Engineer: The target is a MarR family transcriptional regulator from Bacteroidota, possibly just one domain: MEEKNNYQECCMYFTANSLTRYINTMADNAFRPTGLAPSYGHLMMILIEEPGLTQNELSARMNVKASTMTRFLEKLIAQNYAERVQEGRSMHVYPTDSGKALHDPILKALSDLHKNYCDVLGKEVAEKMIADMAIANRKLGE

The starting nanobody is: QVQLQESGGGLVQAGGSLRLSCAASGSIFDFNVEGWYRQAPGKQREFVAISFFGLISYAGSVKGRFTISRDNAKNTVYLQMNSLEPEDTAVYYCNVLDGSFFYWGQGTQVTVSA

In silico complex, binder last:
């Protein structure tokens, strides 16, 4: 009997964490030409497509702690990809012209990432997993 | 090599509508990333709309007024522009990602008069 007691293969906690580590490696590789880590690419896309959000709104959108978002924004600002603008009592975040220029490179990185895991998993399997995980995330985040 | 041809631009009064077309030719590819951008005089090119594997996003300034769509049989991407404002005046460009390269059209002028 070739039976393995492997919780990594029958528990959502262990399988999701293991999958996350593999996908993170693939994402880091795909994003290398952008000069941005994938999380910064995600933040940059939000800034480009929805300029003028507050830091609290950005933290909620990316599901990260306020301290983490502060660190992300300070790095993008230091690289001249984003800026803060005082509007009344709130600080709002906008992309700079240099930041907007990252839109196409980031989209290419995301497309390359999509291709890379589709090549390994098969397109039908990968797309079903993405759809199911999106539904699960929505339900679990309620 | 993919070649993109925009059409449908022109002069229109504020409040009017235009439909831009972006026809792909030269080769027929199954592209999944397509978008519209615009460049007003003296400004950098800016994002207008994108379809990323069917996930559609719009710039805040055009959301609710502009609609991106495509006709796969004609290999053509569209931008329906309603409730046009003078601030929408720009050269509009489409692009697609095919393989490792973005291909861009030459642009079509949209002018919205008061």
């Amino acid at each position: 009997m070739e039976e393995k007691n492997n919780y990594q293969e029958c528990c959502m906690y262990f399988t999701a964490n293991s999958l996350t580590r593999y996908i993170n490696t693939m994402a880091d590789n795909a994003f290398r030409p952008t000069g941005l880590a994938p999380s910064y690419g995600h933040l940059m896309m939000i800034l480009i497509e929805e300029p003028g959000l507050t830091q609290n709104e950005l933290s909620a959108r990316m599901n990260v702690k306020a301290s983490t978002m502060t660190r992300f924004l300070e790095k993008l600002i230091a690289q001249n990809y984003a800026e803060r603008v005082q509007e009344g009592r709130s600080m709002h975040v906008y992309p700079t012209d240099s930041g907007k220029a990252l839109h196409d490179p980031i989209l290419k990185a995301l497309s390359d990432l999509h291709k890379n895991y589709c090549d390994v998993l098969g397109k039908e399997v990968a797309e079903k997993m993405i759809a199911d995980m999106a539904i699960a995330n929505r339900k679990l985040g309620e | 090599q993919v070649q993109l041809q925009e059409s449908g631009g022109g002069l229109v009064q504020a409040g009017g509508s235009l439909r831009l077309s972006c026809a792909a030719s030269g080769s027929i590819f199954d592209f999944n990333v397509e978008g519209w951008y615009r460049q007003a005089p003296g400004k950098q090119r800016e994002f207008v709309a994108i379809s990323f594997f069917g996930l559609i996003s719009y710039a805040g300034s055009v959301k609710g007024r502009f609609t991106i769509s495509r006709d796969n049989a004609k290999n053509t991407v569209y931008l329906q522009m309603n409730s046009l404002e003078p601030e929408d005046t720009a050269v509009y460009y489409c692009n697609v990602l095919d393989g490792s390269f973005f291909y861009w059209g030459q642009g079509t002028q949209v002018t919205v008069s008061a």

Where does it sit?

Analyst: On a mostly helical surface. Its framework meets the target's Glu49, Asp97, His103 and Asp104. CDR2 reaches Glu49 and the stretch from Leu107 to His114, while CDR3 covers Asp104 and Lys108. Numbering is sequential along each chain, with no antibody scheme. Every structure and binding effect here is predicted, not measured.

Engineer: What about Gly54Leu and Ser57Arg in CDR2?

Analyst: Gly54 has no steady contact, and Ser57 hydrogen-bonds to the target's Glu49. The pair is predicted to boost binding and becomes the parent sequence. Leu54 stays free, but Arg57 forms salt bridges with the target's Glu49 and Glu50, probably outweighing repulsion from its nearby Arg61.

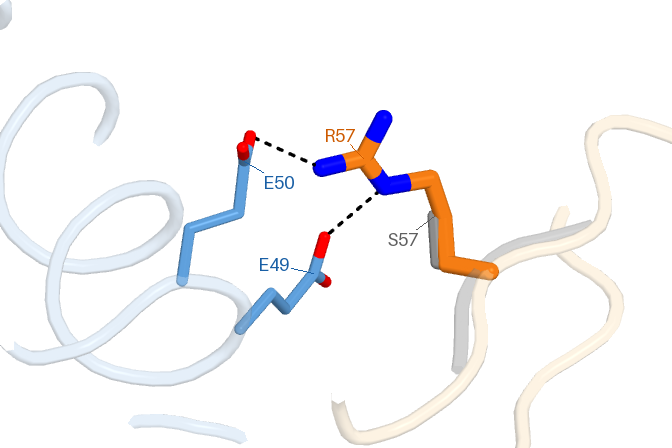
Ser57Arg beside target Glu49 and Glu50, with the old side chain gray, the new one orange and target residues blue. In every panel, a dashed line is a polar contact in that particular model; only those that persist from model to model count as bonds in the text.

Engineer: And Phe53Val with Asn95Tyr?

Analyst: Phe53 rests on the target's Ser111 and His114, while Asn95, in CDR3, grazes Asp104. Predicted binding is about the same, so the parent stays. Val53 keeps only His114, but Tyr95 reaches the target's Leu107, perhaps compensating.

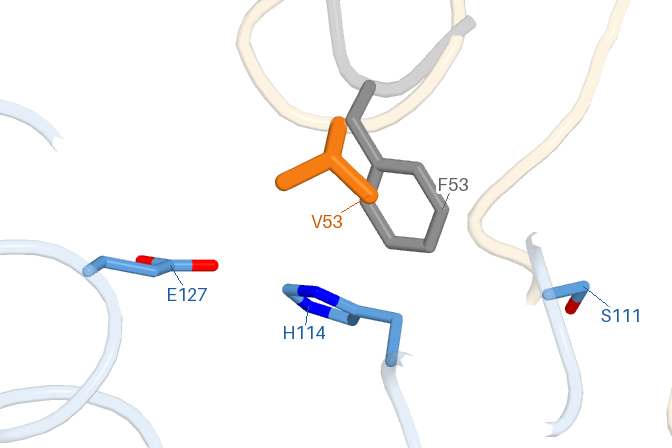
Phe53Val with target Ser111 and His114.

Engineer: How do Leu97Tyr and Ser100Asn fare in CDR3?

Analyst: Leu97 lies against the target's Lys108, which Ser100 only brushes. Together they are predicted to impair binding, and no reliable pose emerges. A ring may be too bulky at 97.

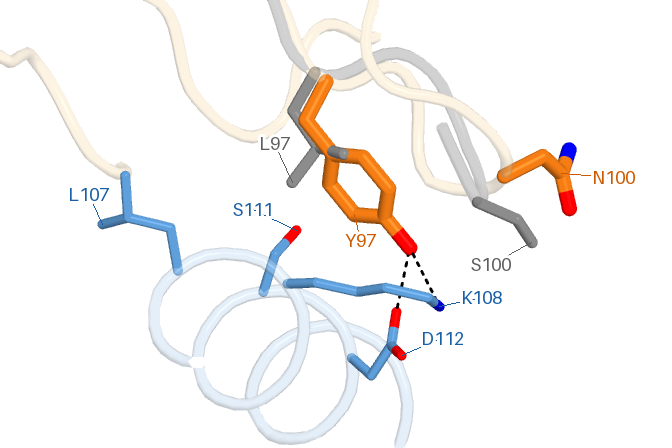
Leu97Tyr and Ser100Asn near target Lys108.

Engineer: Suppose we combine Phe52Ser, Arg57Tyr and Phe102Glu.

Analyst: Phe52 covers the target's Leu107 and Leu110, Arg57 pairs with Glu49 and Glu50, and Phe102 meets Asp104 and Leu107. The model finds binding about equally likely, and the parent stands. The pose shifts and Ser52 loses contact, but Tyr57 hydrogen-bonds to the target's His103 and Glu102 forms a salt bridge with Lys108. New polar contacts may offset those lost.

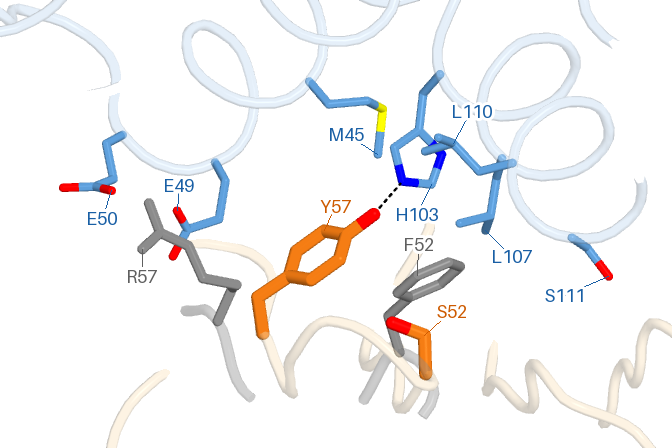
Arg57Tyr and Phe52Ser with target Glu49, His103, Leu107 and Leu110.

Engineer: What of Phe52Leu, Phe53Tyr and Ser100Asn?

Analyst: The phenylalanines span the target's Leu107, Leu110, Ser111 and His114, and Ser100 skims Lys108. This candidate is more likely to bind, by the model, and becomes the parent. Leu52 sits on Leu110 and Ser111, Tyr53 on His114, and Asn100 on Lys108. The binder's Asn32 and Val33 also reach the helix, suggesting a closer fit, though no single change can take credit.

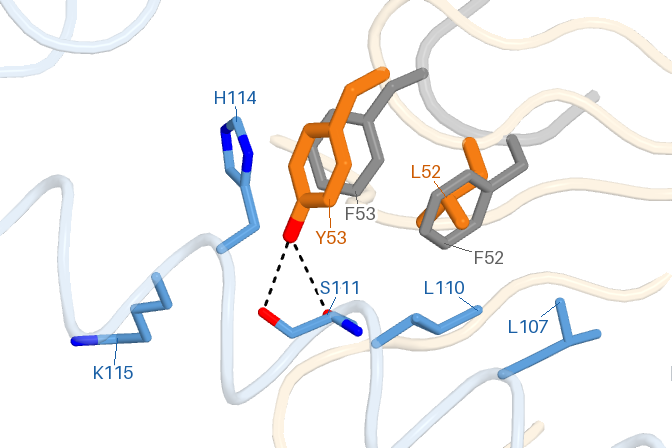
Phe53Tyr and Phe52Leu with target Leu110, Ser111 and His114.

Engineer: Then Leu52Lys with Arg57Ala?

Analyst: Leu52 touches the target's Leu110 and Ser111, and Arg57 holds Glu49 and Glu50. The pair is predicted to diminish binding sharply, leaving no dependable pose. Putting charge against a leucine while removing salt bridges is plausibly costly.

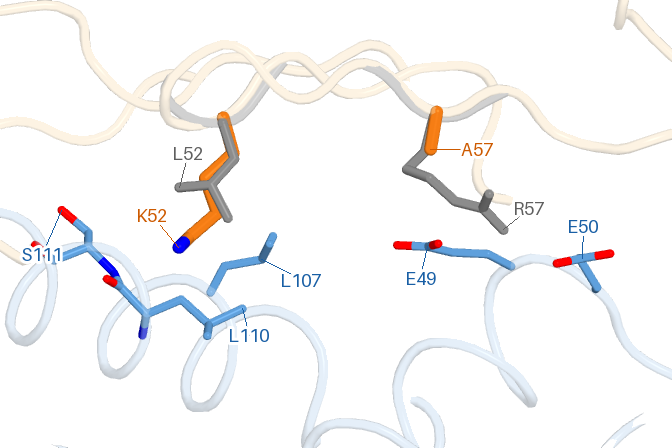
Leu52Lys and Arg57Ala, laid onto the parent's pose, near target Glu49, Glu50 and Leu110.

Engineer: Back in CDR3, what about Leu97Phe and Phe102Met?

Analyst: Leu97 contacts the target's Lys108, and Phe102 contacts Asp104 and Leu107. Binding is far less likely, by the model, and the pose is uncertain. Again a ring at 97 is suspect, although losing the one at 102 could also matter.

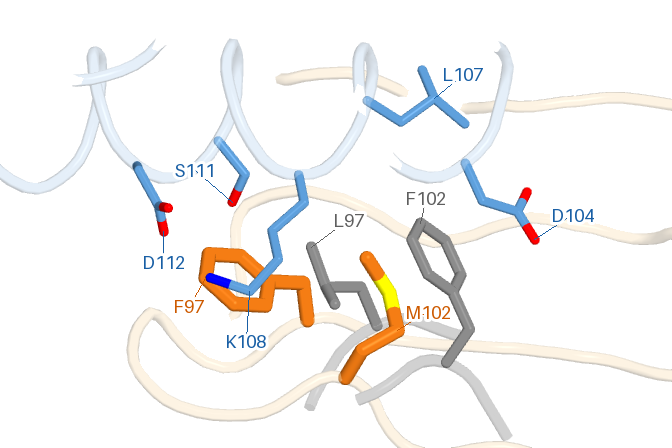
Leu97Phe and Phe102Met with target Asp104, Leu107 and Lys108.

Engineer: How about Arg57Ile and Asn100Glu?

Analyst: Arg57 bridges to the target's two glutamates, and Asn100 leans on Lys108. These changes are predicted to impair binding. Glu100 gains a salt bridge to Lys108, but Ile57 touches Glu49 without pairing charges, and the binder's Tyr37 leaves the target's His103. Those losses seem to dominate.

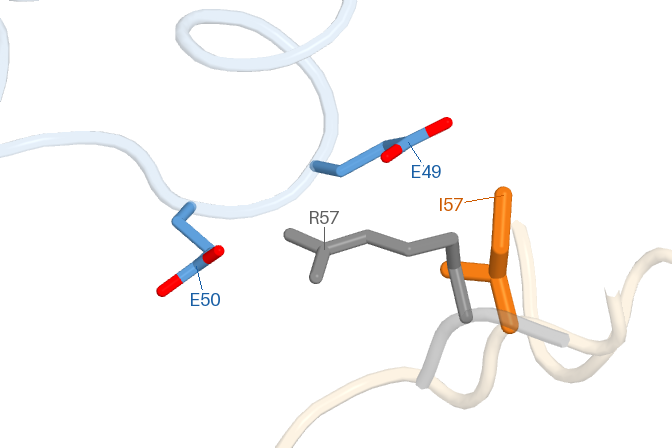
Arg57Ile beside target Glu49 and Glu50.

Engineer: And Phe29Leu in CDR1, with Leu55Val?

Analyst: Neither original residue steadily touches the target. Predicted binding hardly moves, and the parent is retained. The replacements make no lasting contact either, which probably explains it.

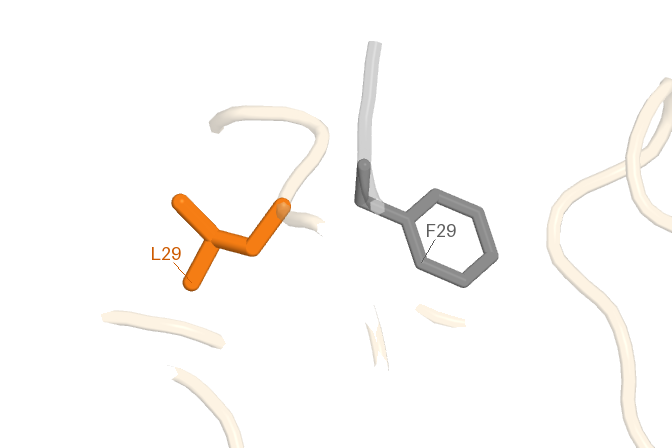
Phe29Leu, with no target residue close enough to draw.

Engineer: What happens with Val33Tyr, Leu52Ser and Tyr53Gln?

Analyst: Val33, in CDR1, meets the target's Leu107, Leu52 meets Leu110 and Ser111, and Tyr53 meets His114. The trio is predicted to diminish binding greatly, with no trustworthy pose. Ser52 was tolerated earlier, so crowding at 33 or disturbing all three contacts together may be responsible.

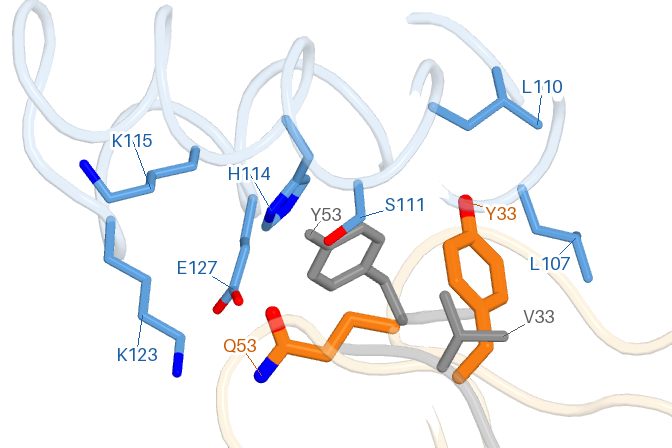
Val33Tyr and Tyr53Gln with target Leu107, Ser111 and His114.

Engineer: Consider Ile50Arg with Asn95Gly.

Analyst: Ile50, in CDR2, lightly touches the target's Met45, Glu49, His103 and Leu107, and Asn95 grazes Asp104. The candidate is less likely to bind, by the model. Arg50 forms a salt bridge with Glu49 but also lies on hydrophobic Leu107, perhaps an awkward place for charge. Gly95 loses contact and may loosen CDR3.

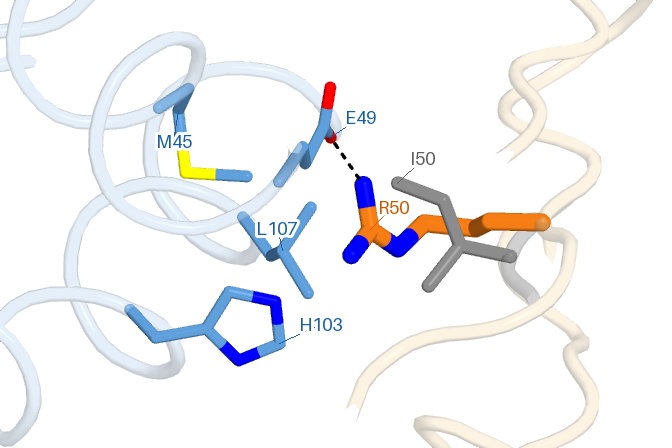
Ile50Arg among target Met45, Glu49, His103 and Leu107.

Engineer: What about Asn32Leu, Val33Ile and Ile56Thr?

Analyst: Asn32 hydrogen-bonds to the target's Ser111, Val33 rests on Leu107, and Ile56 is free. The set is predicted to impair binding. Ile33 extends to Ser111, but Leu32 loses the hydrogen bond and the binder's Arg57 releases the target's Glu50. Which change is responsible is unclear.

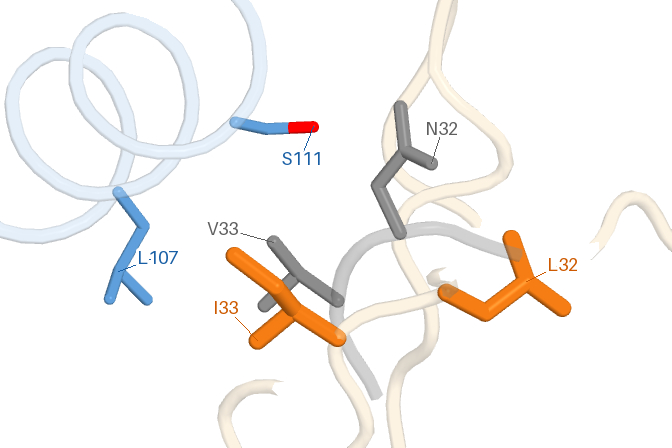
Val33Ile and Asn32Leu with target Leu107 and Ser111.

Engineer: And Tyr53Glu, Tyr58Phe and Phe102Leu?

Analyst: Tyr53 lies on the target's His114, Tyr58 brushes Glu49, and Phe102 covers Asp104 and Leu107. Binding becomes much less likely, by the model, and no pose is convincing. Removing rings at both 53 and 102 may sacrifice too much packing.

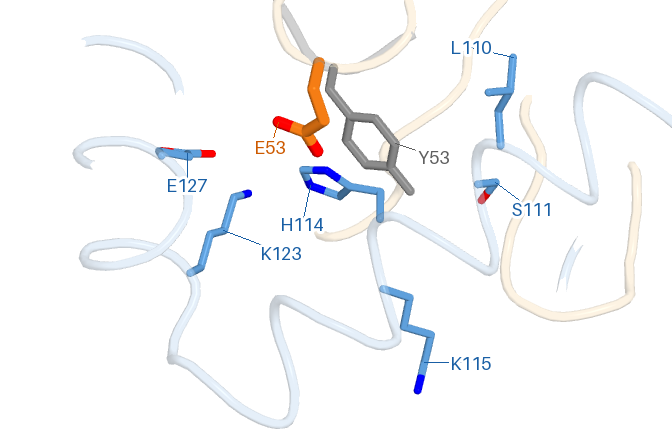
Tyr53Glu near target Ser111, His114 and Lys115.

Engineer: How do Phe31Asp and Glu34Val do in CDR1?

Analyst: Neither starts with a steady target contact. They are predicted to improve binding, giving a new parent. Asp31 merely grazes the target's Ser111, and Val34 stays free. The binder's Gly60 gains a backbone hydrogen bond with the target's Glu49, while Asn32 releases Ser111 and Arg57 releases Glu50. The benefit looks indirect.

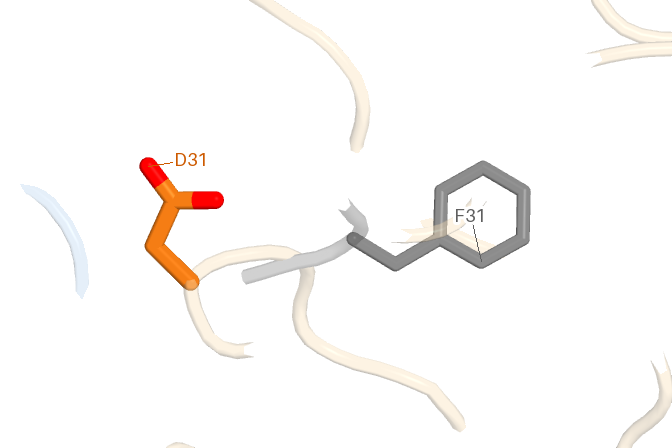
Phe31Asp, with the old binder laid onto the new pose and no target residue close enough to draw.

Engineer: What of Tyr53Phe, Tyr58Trp and Ala59Val?

Analyst: Tyr53 now hydrogen-bonds to the target's Ser111 and rests on His114, while the other two skim Glu49. Predicted binding is essentially level, so the parent remains. Phe53 gives up the hydrogen bonds but covers Leu110 and His114, suggesting the hydroxyl is dispensable. Trp58 and Val59 remain peripheral.

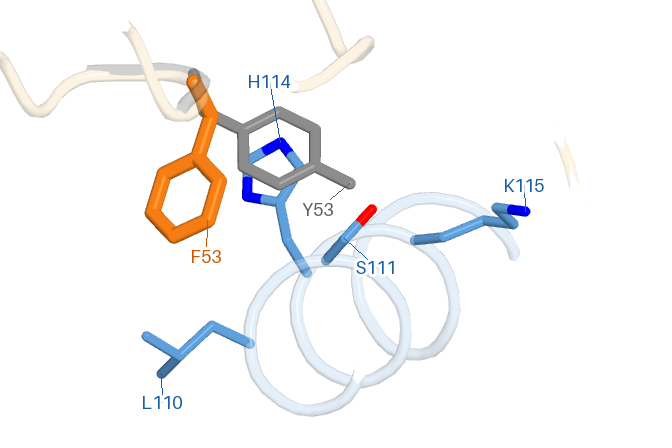
Tyr53Phe with target Leu110, Ser111 and His114.

Engineer: And Asn32Leu with Asp98Glu in CDR3?

Analyst: In this parent, neither position holds a steady contact. The pair is predicted to boost binding and is carried forward. Both replacements stay free, while the binder's Leu52 moves from the target's Ser111 toward Leu107. Contacts don't readily explain the gain, though this time Asn32 has no hydrogen bond to lose.

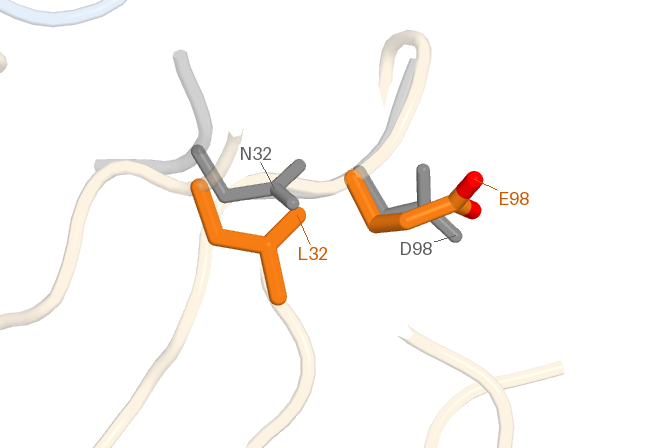
Asn32Leu and Asp98Glu, with no target residue close enough to draw.

Engineer: What about Asp30Ser with Tyr53Glu?

Analyst: Asp30, in CDR1, has no steady partner. Tyr53 hydrogen-bonds to the target's Ser111 and lies against His114 and Lys115. The pair is predicted to diminish binding severely. Ser30 stays free and Glu53 keeps only His114, so this spot seems to suit an uncharged side chain, despite the nearby lysine.

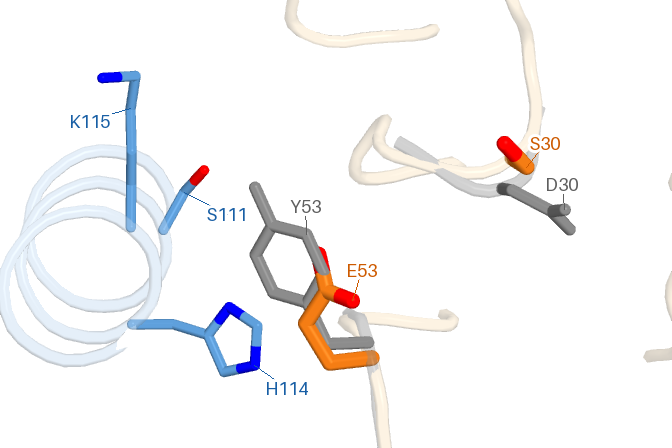
Tyr53Glu and Asp30Ser with target Ser111, His114 and Lys115.

Engineer: Which design comes out best overall?

Analyst: The parent that gained Asn32Leu and Asp98Glu. It also carries Phe31Asp, Glu34Val, Phe52Leu, Phe53Tyr, Gly54Leu, Ser57Arg and Ser100Asn. By the model it is far more likely to bind than the start, with a confidently predicted interface: QVQLQESGGGLVQAGGSLRLSCAASGSIFDDLVVGWYRQAPGKQREFVAISLYLLIRYAGSVKGRFTISRDNAKNTVYLQMNSLEPEDTAVYYCNVLEGNFFYWGQGTQVTVSA

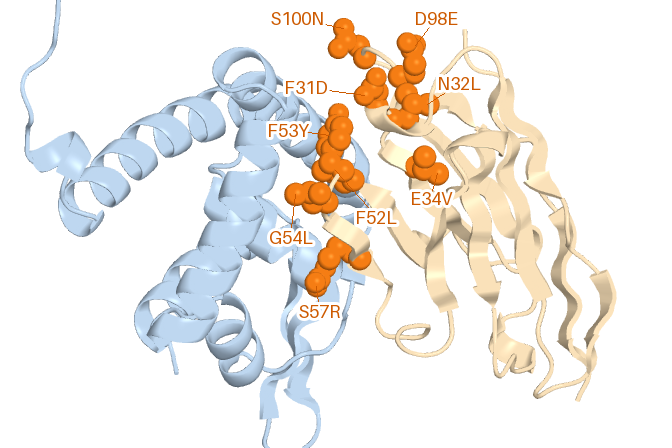
The final complex, target pale blue and binder pale orange, with side chains that differ from the start as orange spheres.

Engineer: So what does this target want from a binder?

Analyst: The predictions favor hydrophobic packing along its helix, flanked by polar contacts. The binder's Ile50, Leu52 and Phe102 cover the target's Leu107, with Leu52 also on Leu110, and Leu54 ends up against Glu127 and Ile130. Position 53 suits an aromatic ring at His114, though valine is tolerated in one combination. Arg57 complements the target's Glu49, with tyrosine a possible alternative, while Leu97 and Asn100 meet Lys108. In the framework, Tyr37, Gln44, Phe47 and Gly60 hold the target's Glu49, Asp97 and His103.

Because the changes come in groups, the cautions are inferences. The predictions disfavor rings at 33 or 97, positive charge at 50 or 52, glutamate or glutamine at 53, and alanine or isoleucine at 57. An added salt bridge does not by itself ensure better predicted binding.